Target, a DUF1569 domain-containing protein from Cyclobacteriaceae: MNKSIFDQNAVEEVISRVAKLNATDNAKWGRMTATEMLAHCNLAHQSILKAPKAEKDGGFKKWVTKLYFIYWMKEFPKGAKGPGRFDMKDKVDISLFEEEKSKYKHIIGKYAKLDQKLSGYHPRFGALSHKEWGVFVWRHADHHLRQFGL

Starting nanobody (VHH): EVQLVESGGGLVQPGRSLTLSCAASGFTSSSLLMGWYRQAPGKQRELVAAIFRTLTYLADSVKGRFTISRDNAKNSIYLQMNSLRPEDTALYYCAIIPARRRVRSGSEYFSYWGQGTQVTVSS

Backbone model:
Amino acid sequence: MNKSIFDQNAVEEVISRVAKLNATDNAKWGRMTATEMLAHCNLAHQSILKAPKAEKDGGFKKWVTKLYFIYWMKEFPKGAKGPGRFDMKDKVDISLFEEEKSKYKHIIGKYAKLDQKLSGYHPRFGALSHKEWGVFVWRHADHHLRQFGL
Amino acid sequence: EVQLVESGGGLVQPGRSLTLSCAASGFTSSSLLMGWYRQAPGKQRELVAAIFRTLTYLADSVKGRFTISRDNAKNSIYLQMNSLRPEDTALYYCAIIPARRRVRSGSEYFSYWGQGTQVTVSS
Repeated sequence: MNKSIFDQNAVEEVISRVAKLNATDNAKWGRMTATEMLAHCNLAHQSILKAPKAEKDGGFKKWVTKLYFIYWMKEFPKGAKGPGRFDMKDKVDISLFEEEKSKYKHIIGKYAKLDQKLSGYHPRFGALSHKEWGVFVWRHADHHLRQFGL
Repeated sequence: EVQLVESGGGLVQPGRSLTLSCAASGFTSSSLLMGWYRQAPGKQRELVAAIFRTLTYLADSVKGRFTISRDNAKNSIYLQMNSLRPEDTALYYCAIIPARRRVRSGSEYFSYWGQGTQVTVSS
């Protein structure tokens, strides 16, 4: 039961959910503001869309971690840590909320019309296939929307 | 009751091939993470290959030479070993690898191993 951001219905769902986000909404877990969460997601999506083809598979531990989070679980657990380079805490002013929200919706829309398959490396899960990236991106978006009650 | 029966080991010359078989009984194995480990004398047991549904993993030391497969009708997994080398000499074990772990205490219910099958690669 693996939703994928490559499905148009999934893209529409994410856009509809984020449309309900207000700049002053508080996270249910973690310490990001709504604007910081949008900026974090935007950086993550840009990195994913630009990633070169993975050159290594990452080893057995990452492969098993991928099985657990991508194939076994239906959602990412609360408080899951992401890469520090995408941590936007205290780096984005609330005045940028509408700009980041507009960018978020634009970038999410790109997943439904990609020219090339995704084949990059994830630091926690190793090399992901195109299909696996679709599941990961949806799970990541869903996780942060749920973080804000959406 | 879950049982794992390995077969197919033997003495072979370098460069030759062997196929190891692992027959599972007691439950349907198609939903389990299963694999092959090996242990050479004086060394730690190491993962060789794993399979979950149609997804496979191979250790770097055997990539390009070994493949792992599953036959759901026979409730079995296989390790095809090509281009065997002396350093592949080991006791090979079929195993059920816990795919889900409980966060607290780290407790899977069990990993299960058979008696193993010896592979010896020698001139």

The site was a hydrophobic, largely aromatic helical stretch of the target, running from F60 to W72. Target F60 was surrounded by binder L47, A50, Y57 and I97, and target W63 by binder L33, A50 and Y57. Further along, binder L33 and F52 met target L67, while F52 also reached target W72 and binder L55 rested on target Y71. Target D57, in the adjoining loop, formed a salt bridge with binder K63 but lay near the like charge of binder D60.

Numbering is sequential along each chain and follows no antibody scheme. All structures and binding changes here were predicted by computation, with none observed experimentally.

## Design 1: L33P + F52N

L33P + F52N was predicted to bind far more weakly than the start, which remained the working design. In CDR1, L33 had covered target W63 and L67, and in CDR2, F52 had covered target L67 and W72. The variant could not be placed reliably. Both swaps plausibly removed useful hydrophobic surface, but their effects could not be separated.

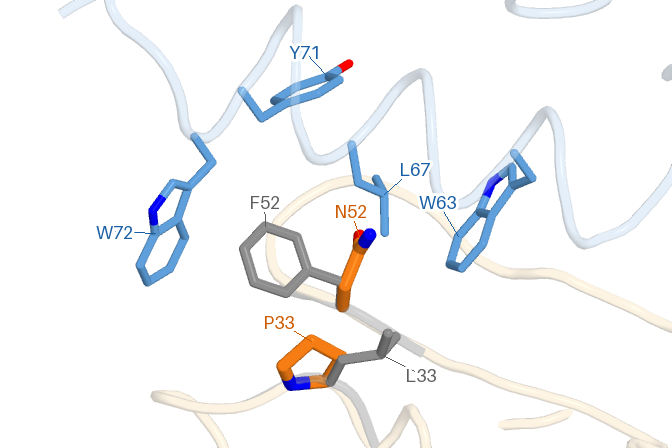
L33P + F52N overlaid on the earlier pose near target W63, L67, Y71 and W72, with old side chains gray, new ones orange and target residues blue. Dashes in these pictures mark polar contacts in a single prediction; only those that persist from model to model count as bonds in the text.

## Design 2: F52L + Y57I

The CDR2 pair F52L + Y57I gave a large predicted loss. Binder Y57 had lain against target G59, F60 and W63 and hydrogen-bonded to the F60 backbone. With that ring and F52's both gone, no dependable pose emerged, suggesting that hydrophobicity alone was insufficient at one or both positions.

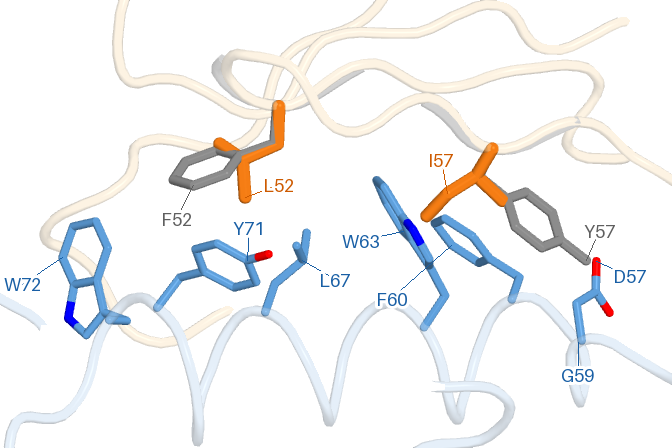
F52L + Y57I overlaid on the earlier pose, with target F60, W63, L67 and W72.

## Design 3: L55Y + R100H

With L55Y + R100H, the nanobody was expected to be a weaker binder. L55 in CDR2 had contacted target Y71, while R100 in CDR3 had only grazed target Y68. The new pose was too uncertain to explain the loss.

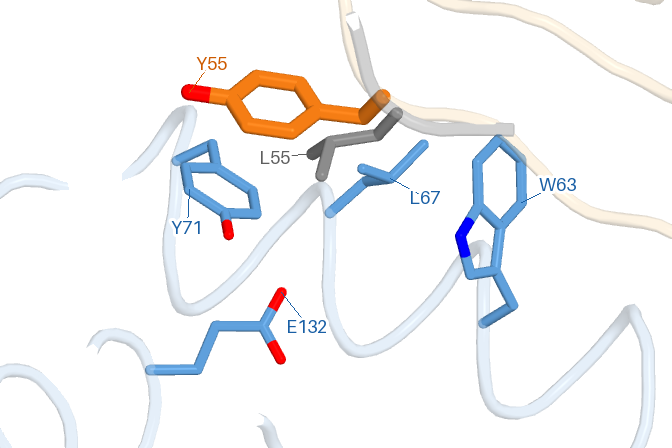
L55Y beside target W63, L67, Y71 and E132.

## Design 4: L55M

L55M alone produced a predicted loss. Methionine kept target Y71 and added L67, but binder L33 lost its own contact with L67. Branched leucine may have fitted this spot better than a longer, more flexible chain.

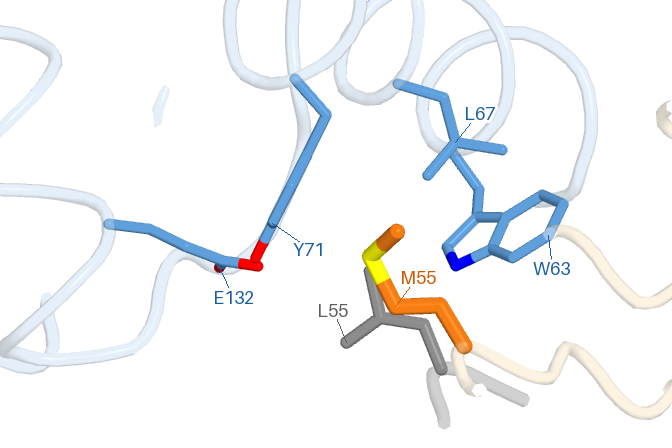
L55M with target W63, L67, Y71 and E132.

## Design 5: A50V

A50V, in CDR2, was predicted to bind more weakly. Valine touched target F60 and W63 as alanine had, while binder L33 came away from target L67. The space by those rings was probably too tight for extra methyl groups.

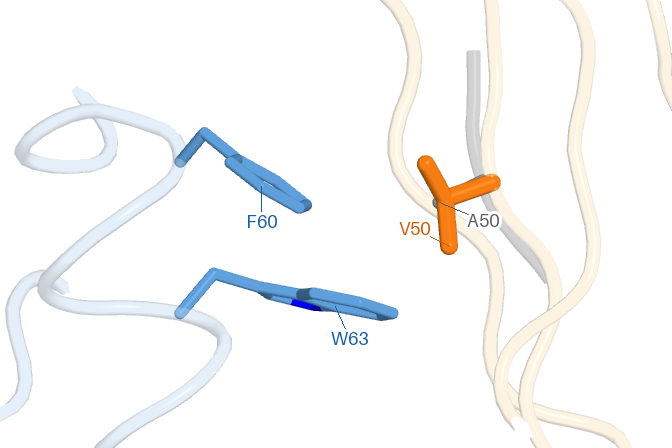
A50V next to target F60 and W63.

## Design 6: G106N

G106N left predicted binding about the same and was not kept. Neither residue at this CDR3 position engaged the target steadily. The contact between binder L33 and target L67 disappeared here too, so its absence alone was a poor explanation for the preceding losses.

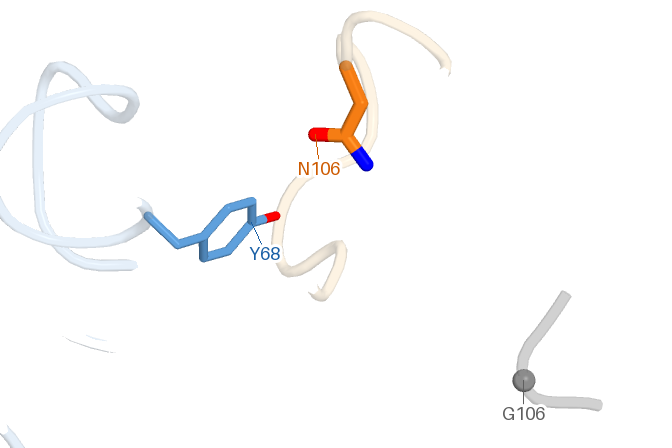
G106N and target Y68, with the old binder overlaid on the new pose.

## Design 7: Y57D

Y57D was expected to be a much weaker binder. It removed the ring that had lain across target G59, F60 and W63, and no reliable placement remained. A short, charged side chain likely suited this greasy patch poorly, and nearby target D57 may have repelled it.

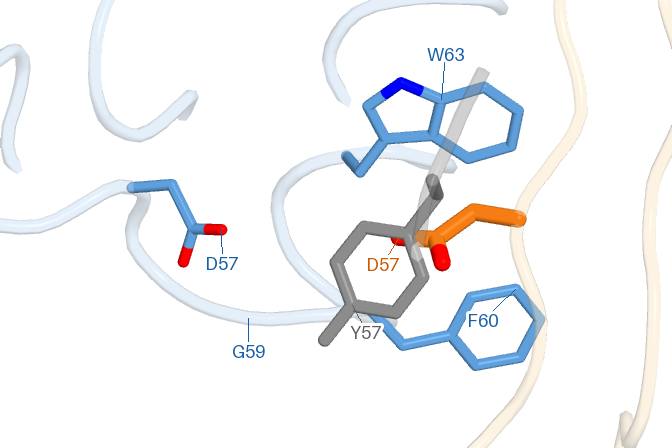
Binder swap Y57D among target D57, G59, F60 and W63.

## Design 8: R100W

R100W was predicted to bind more tightly and became the working design. Where arginine had merely brushed target Y68, tryptophan lay against L67, Y68 and W72. Its broad indole ring probably buried this hydrophobic surface better than a flexible, charged chain could. The gain came even though binder L33 lost contact with target L67.

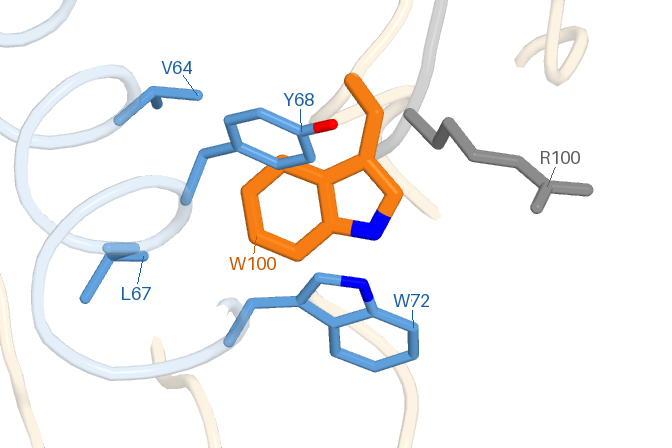
R100W with target V64, L67, Y68 and W72, the old binder overlaid on the new pose.

## Design 9: S31D + L58Y

S31D + L58Y brought a predicted gain, and both swaps joined R100W in the working design. In CDR1, D31 just reached target W72, whereas serine had made no lasting contact. Position 58 in CDR2 had no steady partner before or after. Elsewhere, binder V103 picked up target V64, and binder I97 lost target F60. These shifts did not clearly explain the gain or single out either swap.

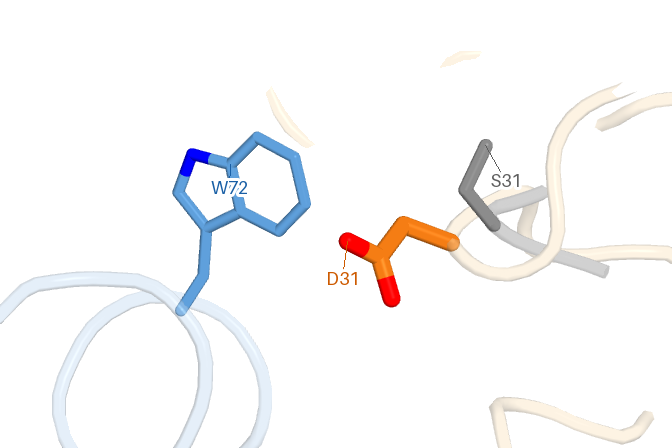
S31D near target W72.

## Design 10: Y57P

A large predicted loss followed Y57P. Tyrosine's packing and its hydrogen bond to the target F60 backbone gave way to an unreliable pose. Proline may have distorted CDR2, but the simpler inference, which also fitted the isoleucine and aspartate variants, was that the tyrosine itself mattered.

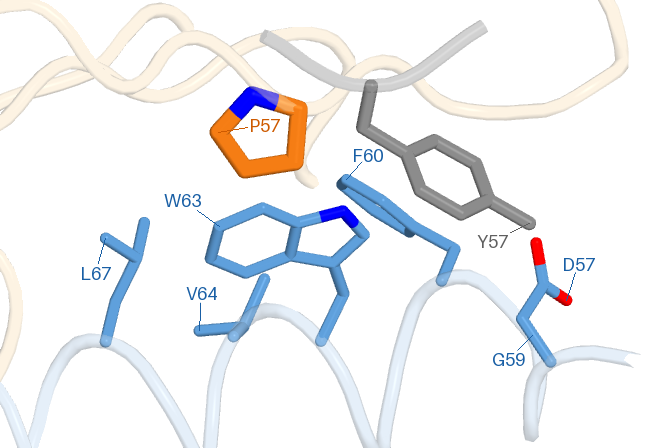
Y57P with target G59, F60, W63 and their neighbors.

## Design 11: W100P + V103S

W100P + V103S was predicted to bind more weakly than the working design. Proline kept target Y68 and reached V64, but gave up L67 and W72. Serine retained none of V103's packing against target V64 and Y68. Binder I97 regained target F60, apparently too little to offset the combined loss of hydrophobic surface in CDR3.

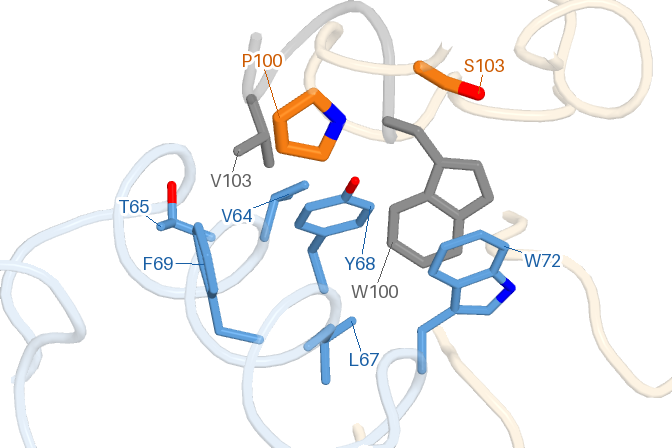
W100P + V103S facing target V64, L67, Y68 and W72.

## Design 12: R104E

R104E made no appreciable difference to predicted binding and was not carried forward. Arginine had only skimmed target Y68, while glutamate lay against it and formed a hydrogen bond. The cost of taking a carboxylate partly out of water may have cancelled that benefit.

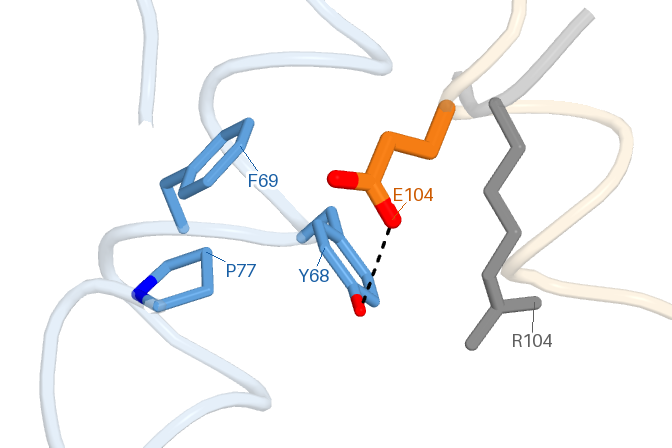
R104E alongside target Y68, F69 and P77.

## Design 13: R53V + W100I

R53V + W100I was expected to be a weaker binder. In CDR2, valine lost R53's faint contacts with target Y71 and W72. Isoleucine at 100 held target W72 but not L67 or Y68, and binder V103 came off target V64 and Y68. Isoleucine seemed too small to span the patch, though R53V may have contributed.

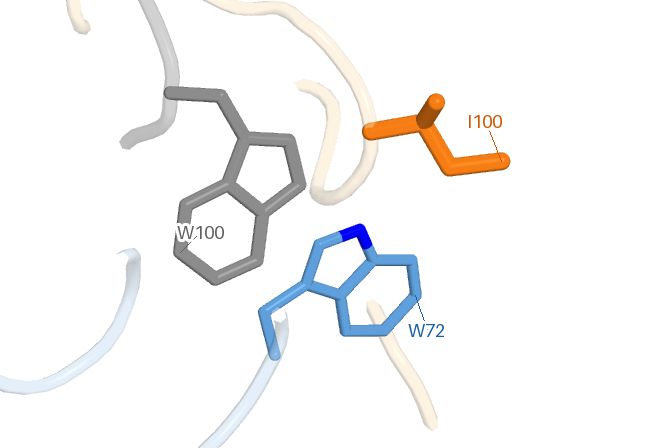
W100I and target W72, with the old binder overlaid on the new pose.

## Design 14: L55W

For L55W, the predicted loss was large. Leucine by now contacted target L67 and Y71, and tryptophan had the same partners, so the contacts alone gave no explanation. Taken with L55M and the design containing L55Y, the result suggested a spot that tolerated longer or bulkier side chains poorly.

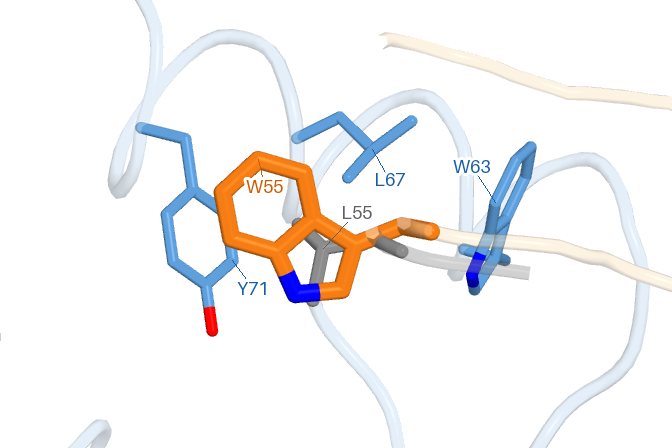
L55W against target W63, L67 and Y71.

## Design 15: P98R

P98R was predicted to bind more tightly and entered the working design. Proline had made no steady contact, and arginine only grazed target V64, but the rest of CDR3 changed partners. Binder I97 regained target F60, W100 added target V64, and S107 hydrogen-bonded to target Y68, while binder V103 left target V64 and Y68. Removing the rigid proline may have let the loop settle more favorably.

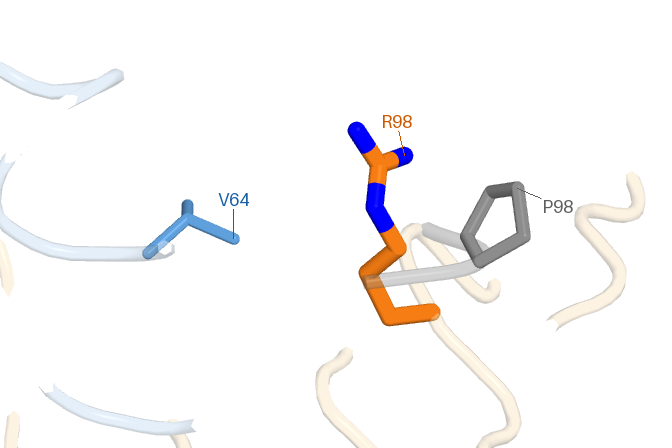
P98R close to target V64.

## Design 16: W100R

W100R gave a predicted loss, so tryptophan stayed. It had spanned target V64, L67, Y68 and W72, whereas arginine scarcely reached W72. Binder R53 lost its hydrogen bond to the target Y71 backbone, and binder S107 let go of target Y68. New packing by binder F52 against target Y71 and W72, and by binder R98 against W72, did not compensate. This reversal supported the value of the indole independently of any accompanying swap.

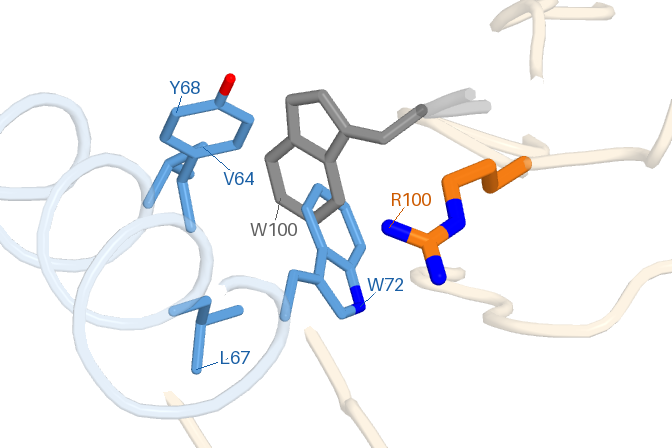
W100R with target V64, L67, Y68 and W72.

## The overall best and what this target wants

The best design carried S31D + L58Y + P98R + R100W and was predicted to bind far more tightly than the start, with a confidently modelled interface.

Its sequence: EVQLVESGGGLVQPGRSLTLSCAASGFTSSDLLMGWYRQAPGKQRELVAAIFRTLTYYADSVKGRFTISRDNAKNSIYLQMNSLRPEDTALYYCAIIRAWRRVRSGSEYFSYWGQGTQVTVSS

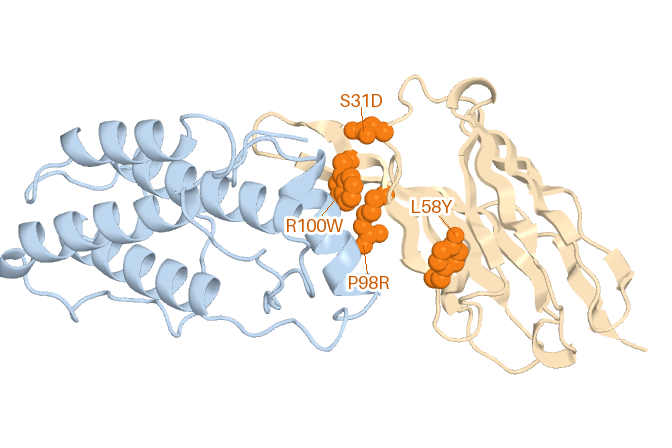
The whole final complex, with the target pale blue, the binder pale orange and side chains that differ from the start as orange spheres.

Around target F60 and W63, the predictions favored tyrosine at binder position 57, which supplied both ring packing and a hydrogen bond to the target backbone. Beside it they favored a small alanine at 50. Hydrophobic binder residues L33, L47, F52 and I97 completed the surface facing target F60 through L67, although L33 and F52 were changed only in paired swaps and the others were never varied.

Toward target Y68 and W72, the predictions favored a broad aromatic side chain, tryptophan, at binder position 100, along with leucine at 55 and arginine over proline at 98. In the final model, binder R53 and S107 added hydrogen bonds to the target Y71 backbone and to Y68 respectively, while binder D31 and R102 lay against target W72. S31D and L58Y were supported only as a pair.

The predictions argued against replacing binder Y57, enlarging A50 or L55, or trading W100 for something smaller or charged. Aromatic bulk was favored only in the right place: tryptophan brought a predicted gain at 100, where it covered additional target surface, and a large predicted loss at 55, where leucine already reached the same partners.